# Substitutions in a minibinder against bacterial aspartate 1-decarboxylase

The starting design was a 90-residue minibinder that laid the face of its β-sheet against a helix and nearby loops of bacterial aspartate 1-decarboxylase. Every structure and binding outcome described here was computed, not measured.

Target sequence: MLRSVLYSKCHRATVTAADLNYEGSLSLDPVLMAACGWAPHEHIHVVNINNGHRFETYLIEAPTSGTGTVQINGAAARLCQVGDLVIILSYCQLETHLINTWAPNIVCVNVQNQVITSPSHPKEPIRA

Starting binder: SKEDRKFPVRVALFPKGDKYRVVAVVRKKDGSVVVLEILIKVLKEKLEDGSYEVEVLEAKVLQALPNPELYIEEMLEEAVDAVEEKLEQQ

The predicted pose of the binder on its target:
Amino acid sequence: MLRSVLYSKCHRATVTAADLNYEGSLSLDPVLMAACGWAPHEHIHVVNINNGHRFETYLIEAPTSGTGTVQINGAAARLCQVGDLVIILSYCQLETHLINTWAPNIVCVNVQNQVITSPSHPKEPIRA
Amino acid sequence: SKEDRKFPVRVALFPKGDKYRVVAVVRKKDGSVVVLEILIKVLKEKLEDGSYEVEVLEAKVLQALPNPELYIEEMLEEAVDAVEEKLEQQ
Repeated sequence: MLRSVLYSKCHRATVTAADLNYEGSLSLDPVLMAACGWAPHEHIHVVNINNGHRFETYLIEAPTSGTGTVQINGAAARLCQVGDLVIILSYCQLETHLINTWAPNIVCVNVQNQVITSPSHPKEPIRA
Repeated sequence: SKEDRKFPVRVALFPKGDKYRVVAVVRKKDGSVVVLEILIKVLKEKLEDGSYEVEVLEAKVLQALPNPELYIEEMLEEAVDAVEEKLEQQ
């Protein structure tokens, strides 16, 4: 039995551009694509932290690596503003017997969308 | 030795005609990050074993740490291996 699990996410990336008049996609810095394990045309989900909107699209690579590009293209540009924080994520199918050993890939970035290893504060709930 | 080291190298391939733009990322537990961008050309002639020969045209360090040479060599090997694996699937 296959189960849908989080494959990878880019957590709290800053939207760098929005272009309503371009074909629907998300243009992503190739460095972020590599860090997240994503390829061109891969299906991804976007959650906008600033306004609560959610949408789905596919990736295309930005032309220059290391720039921190997160560009929302097409109609989805109405759902984001430059400077908004988003979570970009994808799911995969995993056999049930692998669930207990699965660890999703979590990529954190700084305000310039450069890859870092951890945020400045914990994200997990504190237990009693 | 490659056998004694386990650090995950994440590689993305971006085909460009007879070339691949390859981005490789390592995130170390100590908080450091190494990023390479590698341009690899696929040579047109198939080898006798059915594989293709590739040539590294350039390698650019986008983000690095002290002692990058130990990581750069392995990251280049992973980039070449990823391109060769992709070509074998064709």

Binder residues A12, V23, V25 and V35 covered the target helix at P30, V31, A34 and A35, while binder F14 rested among target P30, M33, P40 and E61. On one flank, binder R10 and R27 reached target N105, and binder V33 met target V115 and I116. On the other, binder E37 and L62 met target S65.

## Step 1: R27M+I40V

Binder R27 hydrogen-bonded to target N105 and the I106 backbone and leaned on V115; binder I40 had no lasting target contact. R27M+I40V was expected to improve binding and became the running best.

M27 lay against target V115 and T117, while V40 stayed off the interface. A flexible nonpolar chain may have suited this patch, avoiding the cost of partly burying a charge, but neither substitution was tested alone.

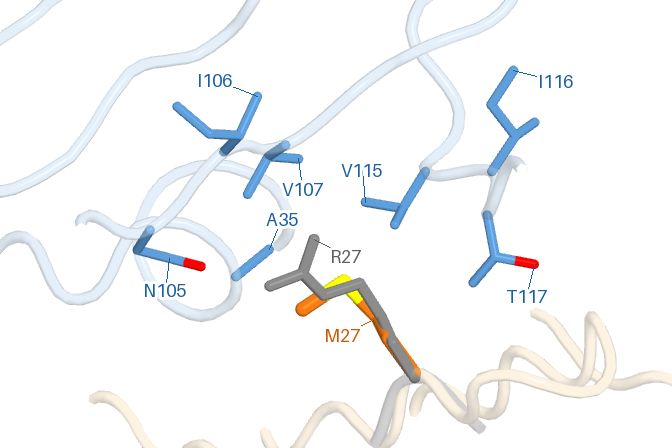
Binder R27M, old side chain in gray and new in orange, with target residues including N105, V115 and T117 in blue. Only one of the repeated predictions is pictured each time, with dashes for its possible hydrogen bonds; only those that persist from model to model count as bonds in the text.

## Step 2: F14W

Binder F14 sat against target P30, M33, P40 and E61. In mutant F14W, predicted binding diminished, and the running best stood.

Tryptophan kept those contacts except P40, and binder R21 lost a hydrogen bond to the target A62 backbone. The larger ring probably fitted less comfortably among the existing neighbouring side chains.

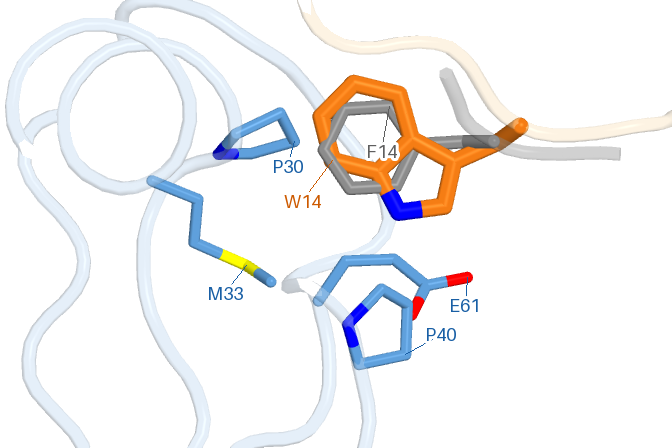
Binder F14W with target P30, M33, P40 and E61.

## Step 3: G31A+L62N

The backbone of binder G31 hydrogen-bonded to target T117, and binder L62 rested on target S65. Modelled with the target, the G31A+L62N variant seemed a much weaker binder and was dropped.

A31 only grazed target T117, and N62 only grazed target V31 and G66. Binder Q63 lost a hydrogen bond to the target V115 backbone, although binder K16 gained a salt bridge to target E61. Restricting the glycine backbone or removing the leucine packing could each have contributed.

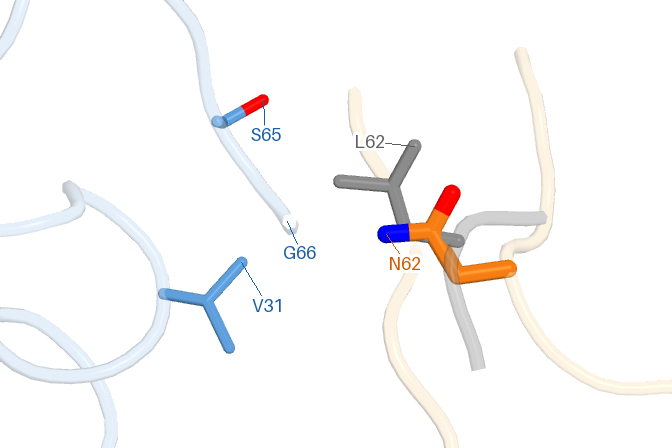
Binder L62N with target V31, S65 and G66.

## Step 4: P66G

Binder P66 lay in a loop, without persistent target contact. P66G was predicted to strengthen binding and joined R27M+I40V in the running best.

Glycine made no stable contact either, so the contacts did not explain the gain. A freer loop may have let the sheet settle better.

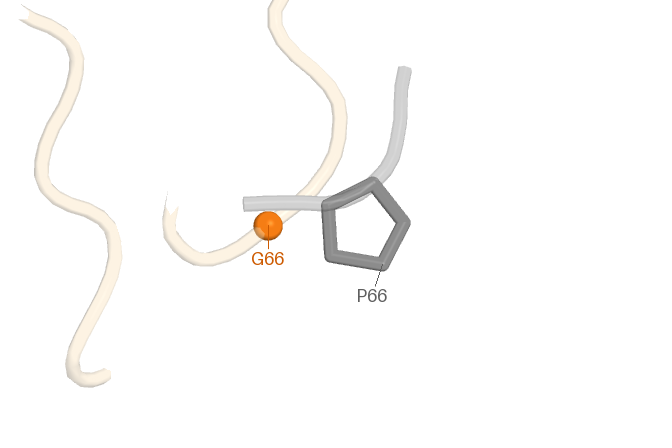
Binder P66G, with no target residue near enough to show.

## Step 5: V23T

Binder V23 nestled against target P30, V31 and A34. With V23T, computed binding fell, so valine stayed.

Threonine touched the same residues. Since it has nearly the shape of valine, the likely cost was burying a hydroxyl against a nonpolar surface.

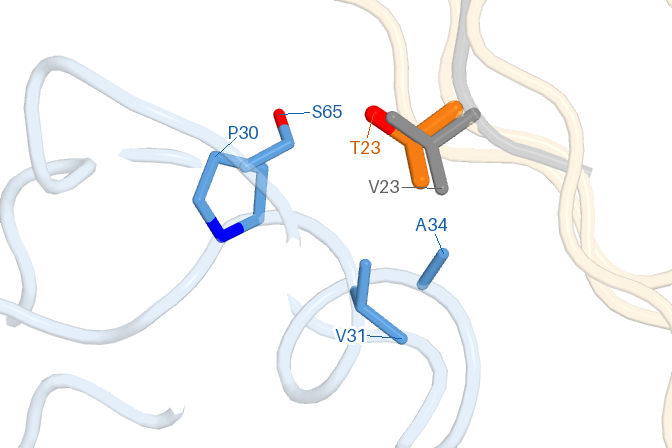
Binder V23T with target P30, V31 and A34.

## Step 6: V25Y

In the running best, binder V25 contacted target A35. The modelled V25Y variant appeared to bind far more weakly and was set aside.

Tyrosine reached target A35 and V115, but binder M27 lost target A35, and binder V33 lost target V115 and I116. The ring apparently crowded its neighbours off the surface.

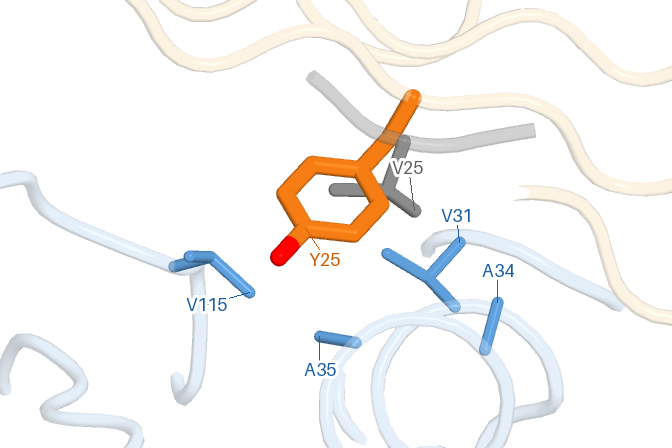
Binder V25Y with target V31, A34, A35 and V115.

## Step 7: V11K+F14W

Binder V11 had no regular target contact, whereas F14 lay on target P30, M33, P40 and E61. V11K+F14W was expected to weaken binding greatly and was not kept.

K11 brushed target A34, W14 held only target P30 and E61, and binder M27 left target A35. The ring made poorer contact than with F14W alone, perhaps because lysine disturbed their shared strand.

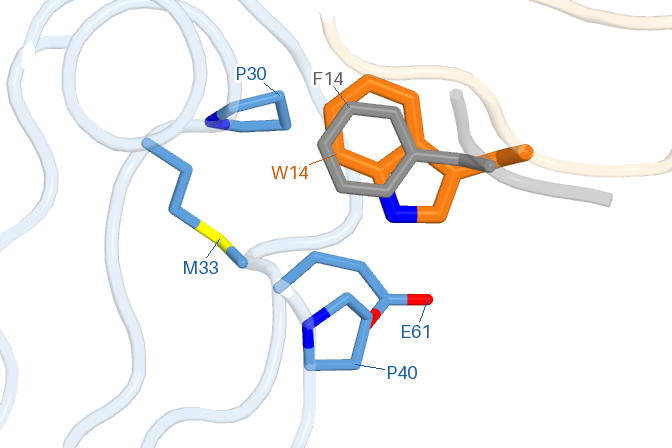
Binder F14W, from V11K+F14W, with target P30, M33, P40 and E61.

## Step 8: K16L+V35Y

Binder K16 skimmed target E61, and binder V35 sat on target V31. In mutant K16L+V35Y, predicted binding dropped sharply, leaving the running best unchanged.

L16 had no lasting contact. Y35 kept target V31, packed against target V115 and hydrogen-bonded to its backbone. Around it, binder V25 moved from target A35 to V31, binder Q63 switched its hydrogen bond from target V115 to Q114, and binder V33 lost target I116. This suggested crowding by tyrosine, though K16L could have contributed.

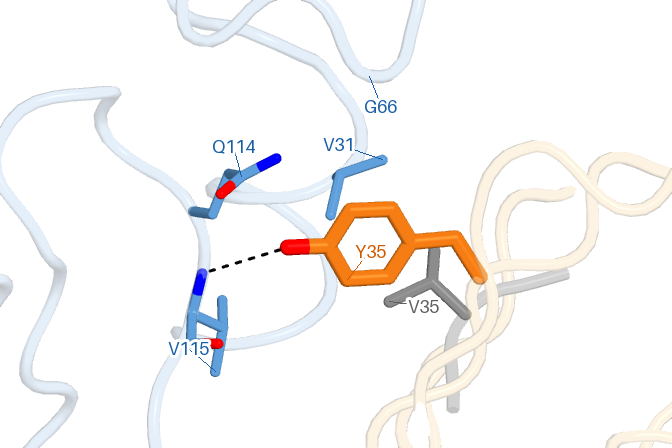
Binder V35Y with target V31, Q114 and V115.

## Step 9: Q63E+I72T

Binder Q63 hydrogen-bonded to the target V115 backbone; I72, in the binder's helix, was off the interface. In the modelled complex, Q63E+I72T seemed a weaker binder and was discarded.

E63 only lightly touched target G66 and Q114, and T72 remained out of contact. Binder M27 lost target A35 and V115, although binder R21 gained polar links to target E61 and S65, and binder L65 met target Q114. Glutamate cannot donate a hydrogen bond as glutamine can, which may explain the loss, but T72 might also have unsettled the fold.

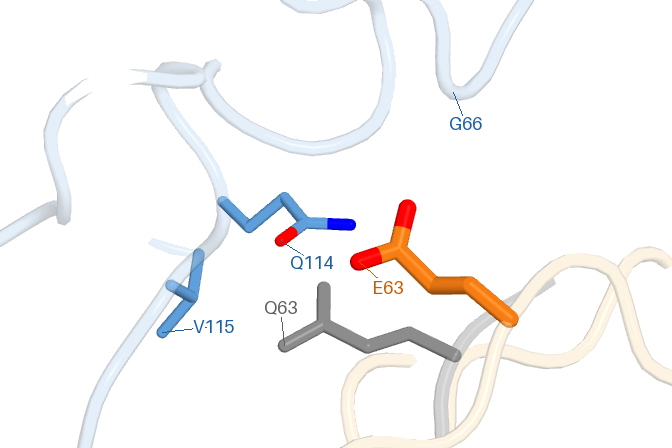
Binder Q63E with target G66, Q114 and V115.

## Step 10: V11K

Binder V11, which made no consistent target contact, was now replaced alone. V11K was expected to leave binding about as it was, and valine was retained.

Lysine again just brushed target A34. The severe result of step 7 therefore seemed to arise from the combination with tryptophan.

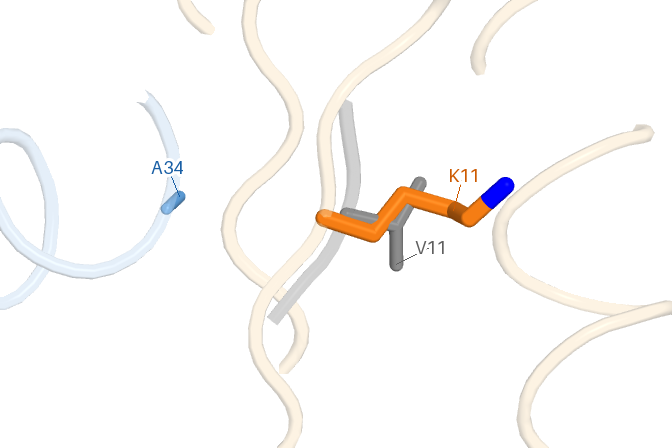
Binder V11K with target A34.

## Step 11: A12G+F14W

Binder A12 rested on target A34, beside binder F14 on target P30, M33, P40 and E61. In mutant A12G+F14W, predicted binding was roughly preserved, and the running best stayed.

G12 scarcely reached target A34, W14 again held its site except for target P40, and binder Q63 gained packing against target Q114. Losing P40 thus could not by itself explain step 2. Removing the nearby methyl may have made room for tryptophan, though A12G was never tried alone.

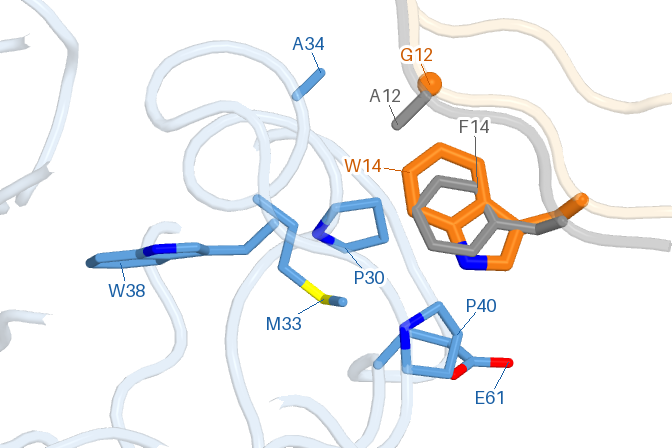
Binder A12G+F14W with target P30, M33, A34, P40 and E61.

## Step 12: E37H

Binder E37 hydrogen-bonded to target S65. The E37H variant, as modelled, looked a weaker binder and was not carried forward.

Histidine also bonded to target S65, so the contacts offered no explanation. The charge or flexibility of glutamate may have mattered.

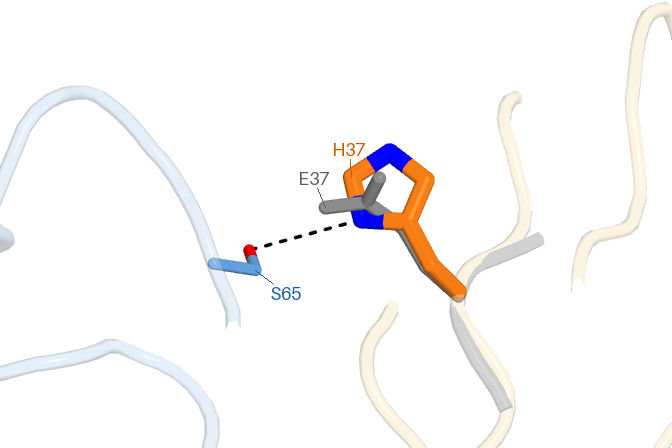
Binder E37H with target S65.

## Step 13: R10Q

Binder R10 lay against target A35 and hydrogen-bonded to its backbone and to target N105. R10Q was predicted to make little difference to binding, and arginine remained.

Glutamine kept only the bond to the target A35 backbone. The other arginine contacts probably added little, as is common where water competes for polar groups.

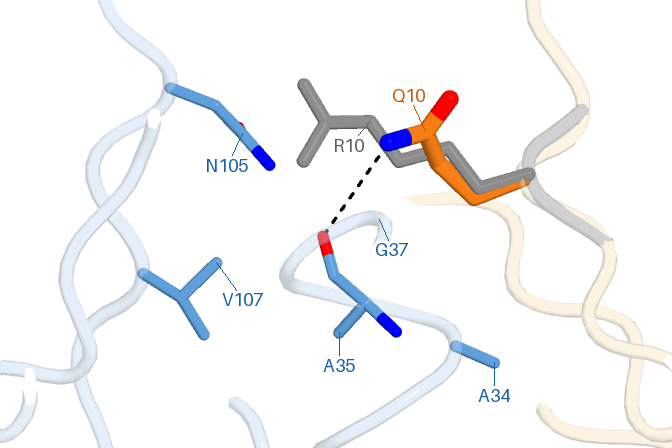
Binder R10Q with target A34, A35 and N105.

## Step 14: F14L+L65Y

Binder F14 spanned target P30, M33, P40 and E61, while binder L65 just reached target V115. With F14L+L65Y, computed binding was greatly diminished, and the pair was dropped.

L14 kept only target P30 and E61, and Y65 made no sustained contact. Binder V23 lost target A34, though binder R10 picked it up and binder M27 gained target V107. Leucine plausibly underfilled the aromatic site, but its effect could not be separated from that of L65Y.

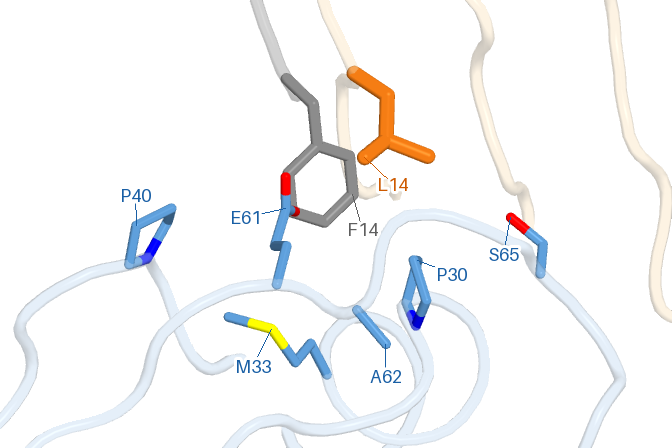
Binder F14L with target P30, M33, P40 and E61.

## Step 15: E3K

Binder E3 sat in a loop with no settled target contact. Modelled in complex, the E3K variant seemed much the same as a binder and was not adopted.

Lysine found no partner either, so the reversed charge was presumably too distant to matter.

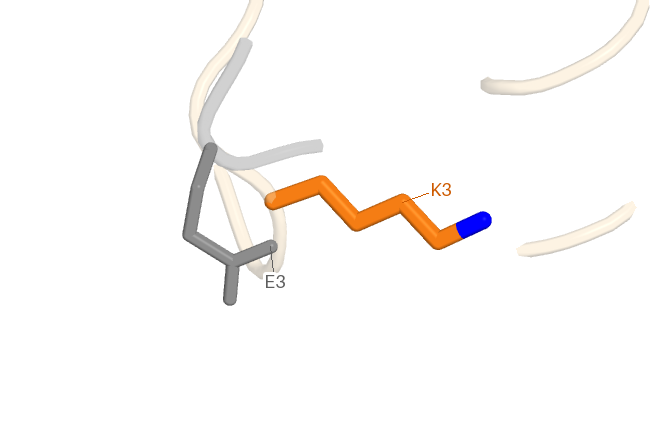
Binder E3K, with no target residue close enough to appear.

## Step 16: M27L

Binder M27 lay against target A35 and V115. M27L was expected to leave binding essentially unchanged, and methionine stayed.

Leucine contacted target V115 and T117. Either nonpolar side chain seemed able to cover V115 adequately.

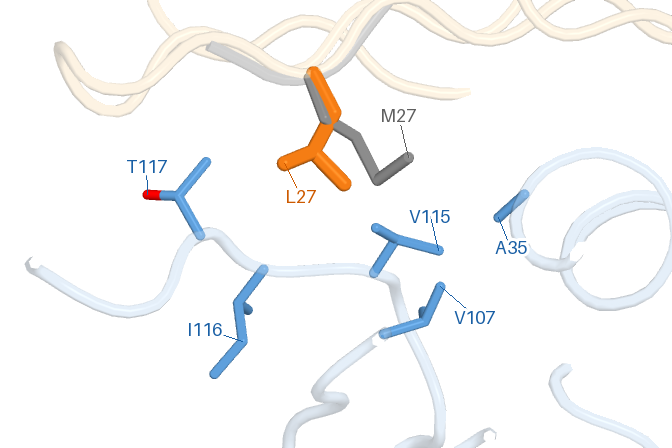
Binder M27L with target A35, V115 and T117.

## The final design and what the target wants

The overall best design carried R27M+I40V+P66G. It was predicted to bind far better than the start, with a confidently modelled interface.

Final binder: SKEDRKFPVRVALFPKGDKYRVVAVVMKKDGSVVVLEILVKVLKEKLEDGSYEVEVLEAKVLQALGNPELYIEEMLEEAVDAVEEKLEQQ

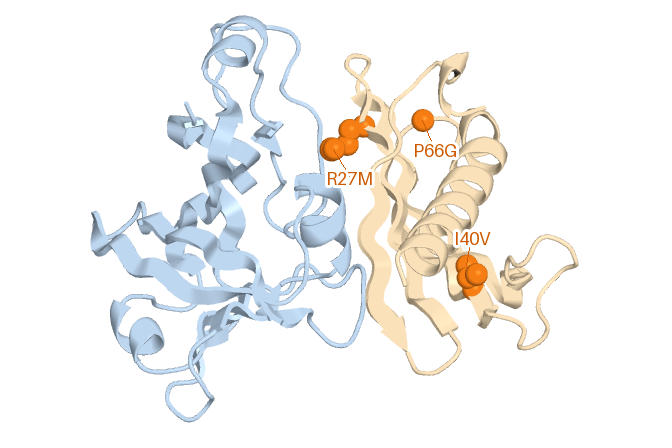
The final complex, with the target pale blue, the binder pale orange and the side chains changed from the start as orange spheres.

The predictions favored a sheet of compact nonpolar side chains, binder V23, V25 and V35, against the target helix. Beside them, they favored phenylalanine at binder position 14, over target P30, M33, P40 and E61; tryptophan was tolerated only alongside A12G. Target V115 was well served by methionine or leucine at binder position 27, with binder V33 extending the cover to target I116.

At the rim, the models preferred glutamate to histidine at binder position 37 and accepted arginine or glutamine at position 10, both bonding to the target A35 backbone. They also supported keeping binder G31, L62 and Q63, although that evidence came only from paired substitutions. Away from the interface, they preferred glycine to proline at binder position 66.

Above all, the predictions argued against a polar group at binder position 23 and against bulky rings at 25 and probably 35, where new contacts came at the expense of the neighbours' packing.